Minibinder replacements against a chagasin domain protein

The binder covers a patch of the Proteinase inhibitor I42 chagasin domain-containing protein made up of a short helical turn, neighbouring strands and a loop that carries a tryptophan. It is an 85-residue minibinder that meets this surface with two helices.

Target sequence: MTSPRLLVPLSFALLSACAQQSSQPVDLDAESECPKRLQVGQILTLTLPSNPTTGYRWLVQNPAPNVLQSLGPEVYSAPEDTGIVGSSGLSTWRFQARATGEGNLVLVYQQPWAPEVRPVQTFDCAIRVN

Starting binder sequence: SLRERILRMMRGMRQYMQQLKQEIQEVREEKREVRQQLRDPNNSEAQRRYDRALERMLDQQERADEEQLEVVQRGYERRERLLRR

The two are predicted to dock like this:
Amino acid sequence: MTSPRLLVPLSFALLSACAQQSSQPVDLDAESECPKRLQVGQILTLTLPSNPTTGYRWLVQNPAPNVLQSLGPEVYSAPEDTGIVGSSGLSTWRFQARATGEGNLVLVYQQPWAPEVRPVQTFDCAIRVN
Amino acid sequence: SLRERILRMMRGMRQYMQQLKQEIQEVREEKREVRQQLRDPNNSEAQRRYDRALERMLDQQERADEEQLEVVQRGYERRERLLRR
């Protein structure tokens, strides 16, 4: 009953050594930490307060695509004891620095159905990748 | 006019509700796949730990989307009632 699995050859050990030290993850949760410096290959984890019960959602206005690659969609984490209407949680996005250069990571907090209304909060972080 | 602004808002809400329903469906499908993997007795314990963590994250994402959907649905219904006056 074993499904066939393709094993990746281990002969790539030399390539693994080339990628080793840029792998330290970098956390980001406030504009006061910006500008944020990364090396190519580093993973950036952005975490912002988020409350889906209010109808507001963080929307990515600019993912800094010249320097960052998104590693997946927003992931929402509720407080462990939540179930209470109005409780705030955390939204997380993960990116990888893929190219040297500079860009801005920009998100806005707004009701997605009312784009003409000014966002109630913004997050704007200059990203520099070496 | 006020009526035109309300109708425009309701159109945006309907579009967003459709998007949320699609996202919820996609999350539920992914959860079913993860749960099926968790039932496979041949998977390693490392794979099971990864799959359990993924299931928890998808549960939270589904709940967040459902809460957003409820908020938008109530807002839509409230505006619908205003137009019927």
């Amino acid at each position: 009953m074993t499904s066939p699995r393709l094993l990746v050859p281990l002969s790539f050990a030399l390539l693994s050594a080339c990628a080793q030290q840029s792998s330290q993850p970098v956390d980001l949760d406030a504009e006061s930490e910006c500008p944020k410096r990364l090396q190519v290959g580093q993973i950036l984890t952005l975490t912002l307060p988020s409350n889906p019960t209010t109808g507001y959602r963080w929307l990515v206005q600019n993912p800094a695509p010249n320097v960052l690659q998104s590693l997946g969609p927003e992931v929402y984490s509720a407080p462990e004891d939540t179930g209470i209407v109005g409780s705030s949680g955390l939204s997380t996005w993960r990116f990888q620095a893929r190219a040297t250069g500079e860009g801005n990571l920009v998100l806005v907090y707004q009701q997605p159905w009312a784009p003409e209304v000014r966002p109630v909060q913004t997050f704007d972080c200059a990203i520099r990748v070496n | 006019s006020l009526r035109e602004r309300i109708l425009r808002m309701m159109r945006g809400m309907r579009q967003y509700m459709q998007q949320l329903k699609q996202e919820i469906q996609e999350v539920r499908e992914e959860k079913r796949e993860v749960r099926q993997q968790l039932r496979d007795p041949n998977n390693s314990e490392a794979q099971r730990r990864y799959d359990r963590a993924l299931e928890r994250m998808l549960d939270q994402q589904e709940r967040a989307d459902e809460e957003q959907l409820e908020v938008v649905q109530r807002g839509y219904e409230r505006r619908e009632r205003l137009l019927r006056r």

All structures here are computed, and every effect on binding is a judgement drawn from the modelled interface rather than a measurement.

On the binder's first helix, Met9, Met13 and Tyr16 gather around target Trp113. Tyr16 also rests against target Pro112 and hydrogen bonds to target Arg57, which forms a salt bridge with binder Glu23. On the second helix, Met57, Gln60 and Gln61 follow the target strand from Val75 to Ser77, and Ala64 lies against target Pro52 and Tyr76. Binder Gln68 hydrogen bonds to the target backbone at Pro52 and Tyr56, while binder Val71 and Val72 touch target Thr53 and Trp113, respectively.

Each candidate is made from the template, meaning the best design so far, and is compared with it. Replacements always refer to binder residues.

1. With A64N and V72F, the binder is predicted to bind far less tightly. In the template, Ala64 sits against target Pro52 and Tyr76, and Val72 against target Trp113. Both replacements add bulk to the second helix where it already meets the target, so crowding is plausible. The candidate has no reliable bound structure in which to check this, and the starting design remains the template.

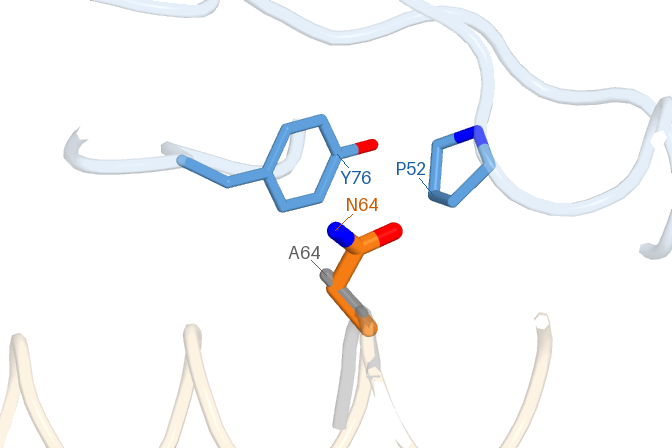
A64N laid onto the earlier design's pose near target Pro52 and Tyr76, with the old side chain in gray, the new one in orange and target residues in blue. Throughout, dashed lines are the polar contacts of just the one model drawn; a bond that most other predictions lack is treated as absent in the text.

2. Here is the computed call for M13F and E67F: binding is sharply down. Met13, on the first helix, lies against target Trp113, while Glu67, on the second, only grazes target Pro52 and Thr53. Rigid rings may fit poorly where these flexible chains sit, but the candidate cannot be placed with confidence and the two effects cannot be separated. Neither replacement is kept.

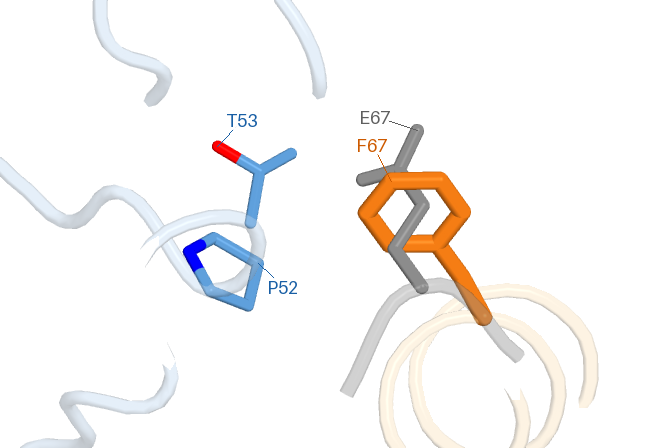
E67F beside target Pro52 and Thr53.

3. Provided G12R is present, the binder's hold is expected to tighten greatly. Gly12, on the first helix, has no side chain and hardly reaches target Trp113. Arg12 lies along Trp113 and Pro115 and forms a salt bridge with Glu116 in the same target loop. Elsewhere, binder Gln60 gains contact with target Ala78, and binder Val71 leaves target Thr53. Arginine probably suits this loop because its long carbon stem can cover the rings while its positive tip meets the acid. Replacing glycine may also steady the helix. This candidate becomes the template.

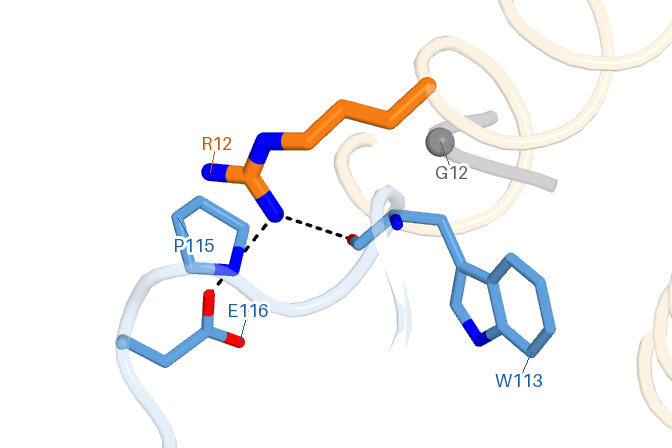
G12R with target Trp113, Pro115 and Glu116.

4. With E4A, the modelled binder appears to bind about as tightly as before. Position 4 lies near the start of the first helix, and neither glutamate nor alanine makes a lasting contact with the target from there. That probably explains why losing the charge matters so little. The template keeps Glu4.

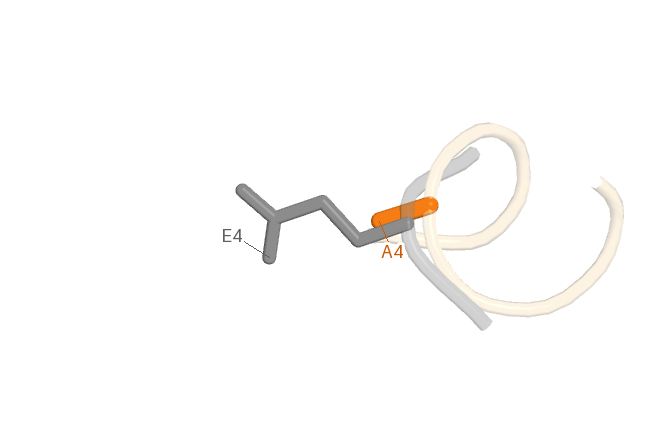
E4A, with no target residue close enough to be drawn.

5. For Q60L and Q61K, the prediction is that binding is far down. In the template, these second-helix glutamines hydrogen bond to the target backbone, Gln60 at Ala78 and Gln61 at Tyr76, and Gln60 also rests on target Ser77 and Ala78. A leucine side chain cannot hydrogen bond, and lysine cannot both donate and accept as an amide does. Loss of this polar fit is a likely cause, although no dependable pose emerges to show it. Both replacements are dropped.

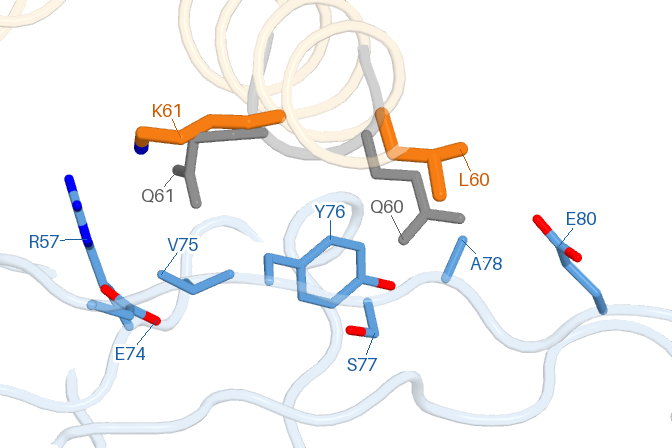
Q60L and Q61K laid onto the earlier design's pose, near target Arg57, Glu74 through Ala78, and Glu80.

6. Provided Q60D and E67Q are present, the predicted hold tightens. Asp60 does what Gln60 does, touching target Ser77 and Ala78 and hydrogen bonding to the Ala78 backbone. Gln67, like the template's Glu67, leans on target Thr53. In effect, the pair moves a negative charge along the second helix and shortens one side chain. The contacts do not explain the gain, and neither replacement can be credited alone. Both enter the template.

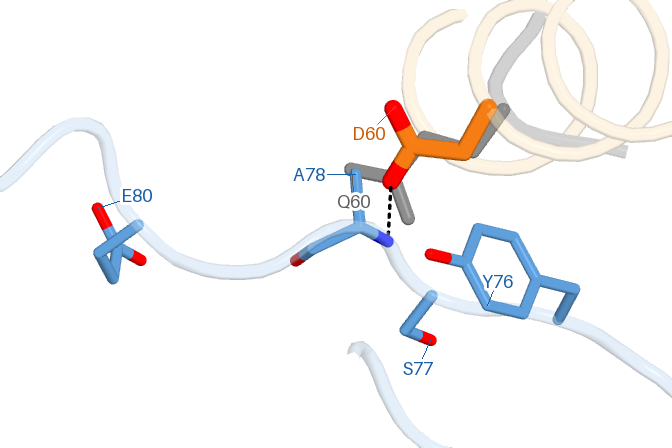
Q60D beside target Tyr76, Ser77, Ala78 and Glu80.

7. With Q68L, the binder is computed to bind much less tightly. Gln68 reaches from the second helix to hydrogen bond with the backbone of target Pro52 and Tyr56, and it touches Pro52 and Gly55. Leu68 contacts target Gly55 and Arg57 but makes neither bond, and binder Val71 loses its contact with Gly55. The inference is that this stretch of backbone needs a polar partner, for which a hydrocarbon of similar size is no substitute. Gln68 stays.

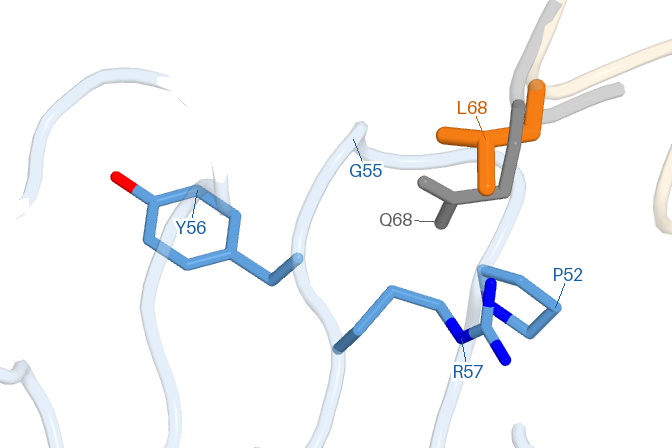
Q68L among target Pro52, Gly55, Tyr56 and Arg57.

8. Here is the modelled call for M57A and Q68L: binding is steeply down. On the second helix, Met57 rests on target Val75, whereas Ala57 only brushes target Tyr76. Leu68 touches target Pro52, Gly55 and Arg57, again without the glutamine's backbone bonds. Binder Gln61 also loses its bond to target Tyr76, and binder Val71 its contact with Gly55. Since Q68L is very costly by itself, the share due to M57A is unknown. The template is unchanged.

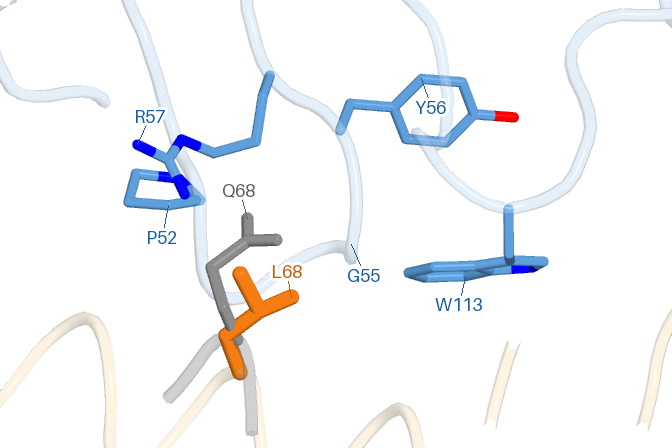
Q68L with target Pro52, Gly55, Tyr56, Arg57 and Trp113.

9. Once D60T and Q68F are present, the hold is expected to loosen greatly. The template's Asp60 bonds to the target backbone at Ala78, and its Gln68 at Pro52 and Tyr56. The candidate's placement is too uncertain to give new contacts. Phenylalanine, like leucine, lacks the amide that position 68 seems to need, though threonine, a weak helix former, may add a cost of its own. Neither is carried forward.

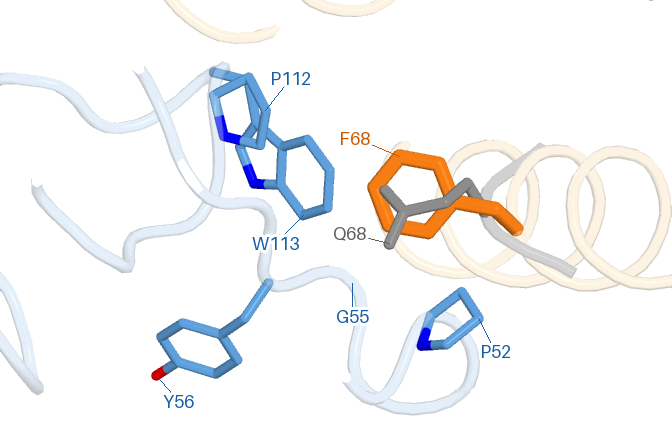
Q68F laid onto the earlier design's pose, near target Pro52, Gly55, Tyr56, Pro112 and Trp113.

10. With R12E and D60P, the binder is predicted to bind less tightly. Glu12 still touches target Trp113, but it gives up the arginine's bond to that residue's backbone, its contact with Pro115 and its salt bridge with Glu116, which a glutamate may repel. Pro60 keeps contact with target Ala78 but loses Ser77 and the backbone bond, and binder Gln61 no longer bonds to target Tyr76. Charge reversal and a proline within the second helix could each contribute. The template retains Arg12 and Asp60.

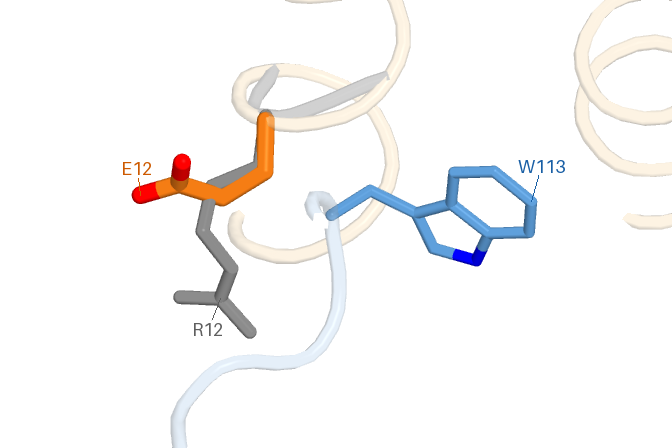
R12E beside target Trp113, with the old binder laid onto the new pose.

11. The computed call for Y16S and A64V is that binding is far down. Tyr16 links the first helix to target Arg57, Pro112 and Trp113, and Ala64 sits against target Pro52 and Tyr76. Serine probably leaves a gap at one site while valine may crowd the other. No trustworthy bound arrangement is found, so both explanations remain conjecture. The template stands.

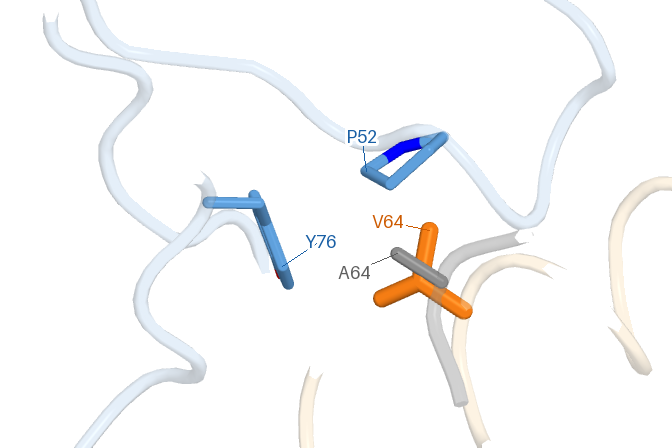
A64V next to target Pro52 and Tyr76.

12. Provided Y16F is present, the modelled hold loosens greatly. This replacement removes only a hydroxyl group. Phe16 still lies against target Pro112 and Trp113 and touches target Arg57, but the hydrogen bond to Arg57 is gone. Because the ring contacts survive, the result suggests that this bond is a major part of what tyrosine contributes. Tyr16 is kept.

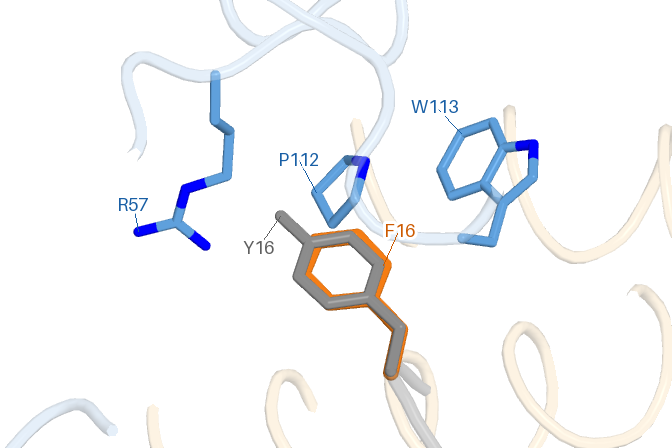
Y16F with target Arg57, Pro112 and Trp113, the old binder laid onto the new pose.

13. With R12Y and V71H, the binder appears in the prediction to bind far less tightly. Tyr12 covers target Trp113 and Pro115 but lacks the arginine's salt bridge to Glu116 and its bond to the Trp113 backbone. Binder Arg8 pairs with Glu116 instead. On the second helix, Val71 touches target Gly55, whereas His71 bonds to the backbone of target Thr53 and Thr54 and contacts Thr54, Gly55 and Trp113. The added contacts may fail to make up for Arg12, or histidine may itself fit awkwardly. Both replacements are discarded.

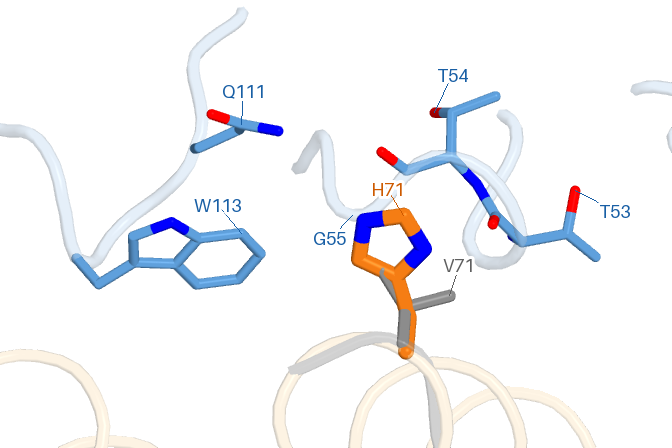
V71H among target Thr53, Thr54, Gly55, Gln111 and Trp113, with the old binder laid onto the new pose.

14. Here is the call for Y16S: predicted binding is sharply down. Serine has a hydroxyl, but it is probably too short to reach target Arg57 as tyrosine does, and it has no ring to lay against target Pro112 and Trp113. The candidate settles into no convincing pose. Taken with Y16F, this suggests that position 16 needs a hydroxyl held out at the end of a ring. The template does not change.

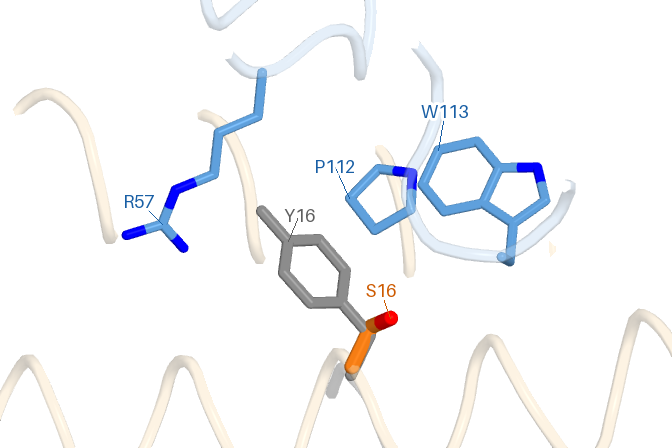
Y16S near target Arg57, Pro112 and Trp113.

15. Provided Q61N and G75A are present, the hold is predicted to tighten. Asn61 preserves the glutamine's hydrogen bond to the backbone of target Tyr76 and adds close contact with target Val75 and Tyr76. Farther along the second helix, binder Gly75 has no lasting contact, while Ala75 just brushes target Trp113. The shorter amide may sit more snugly on the strand, and alanine may stabilize the helix, but neither is tested alone. Both join the template.

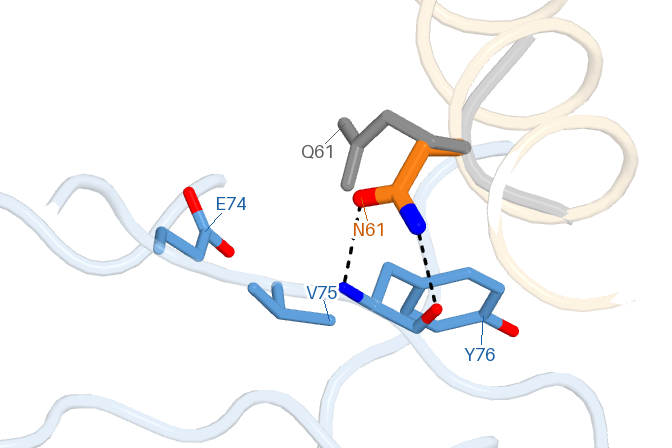
Q61N beside target Glu74, Val75 and Tyr76.

16. With M13Y and M57Y, the binder is expected to bind much less tightly. Tyr13 touches target Trp113 as Met13 does, but binder Met9 loses contact with that ring while binder Val71 gains it. Tyr57 leaves the methionine's place on target Val75 and only skims target Tyr76 and Ser77. Flexible methionines may follow these surfaces better than stiff rings, though either replacement could account for the loss. Both methionines stay.

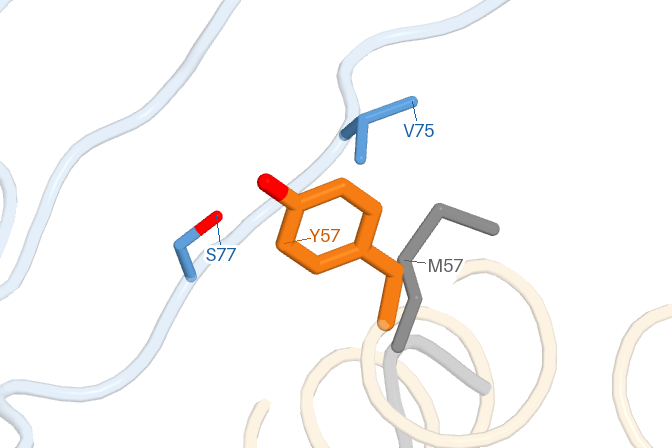
M57Y with target Val75 and Ser77.

17. For A64V and D65Q, the computed call is that binding is steeply down. Val64 touches target Pro52 and Tyr76 just as alanine does, and Gln65 loses the aspartate's faint contact with target Arg57. Along the same helix, binder Asp60 no longer rests against target Ala78, binder Gln67 leaves target Thr53, and binder Gln68 loses its bond to the Pro52 backbone. This pattern suggests that valine props the helix away from the target, although D65Q may share the responsibility. Neither is adopted.

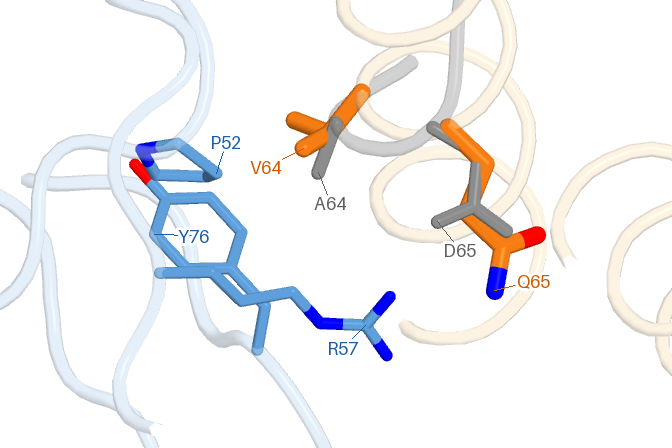
A64V and D65Q near target Pro52, Arg57 and Tyr76.

The best design overall is candidate 15, which carries G12R, Q60D, Q61N, E67Q and G75A. It is predicted to bind far better than the starting design, and its interface is modelled with confidence.

Final binder sequence: SLRERILRMMRRMRQYMQQLKQEIQEVREEKREVRQQLRDPNNSEAQRRYDRALERMLDDNERADEQQLEVVQRAYERRERLLRR

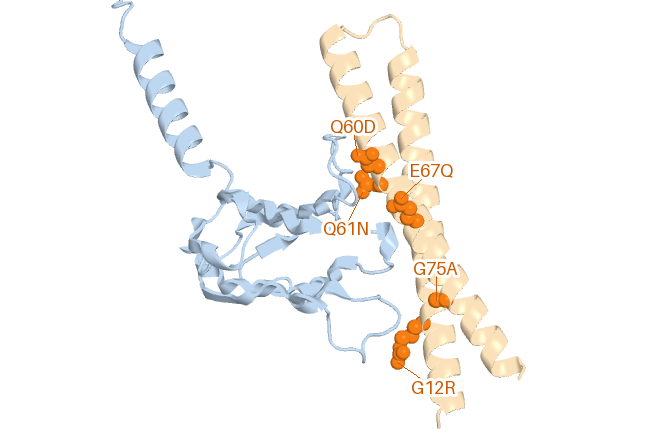
The whole final complex, with the target in pale blue, the binder in pale orange and the side chains that differ from the start as orange spheres.

On the binder's first helix, the predictions favor nonpolar cover for target Trp113 combined with well-placed polar groups. Arg12, the only replacement to bring a large gain by itself, lies over that loop and pairs with target Glu116. Tyr16 supplies a ring for target Pro112 and Trp113 and a hydroxyl for target Arg57. Met9 and Met13, joined by Val72 from the second helix, complete the cover, and Glu23 pairs with Arg57, though none of these is tested alone.

On the second helix, the predictions favor side chains that hydrogen bond to the target's backbone, most clearly Gln68, along with the short polar Asp60 and Asn61. The evidence for those two, and for Gln67 and Ala75, comes from paired replacements, as does the case for a small Ala64 and a flexible Met57. The predictions disfavor removing the hydrogen-bonding group at position 16 or 68, even when nonpolar contact survives. More tentatively, they argue against giving up the positive charge at 12, placing proline at 60, adding bulk at 64, or putting aromatic rings at 13, 57 or 72.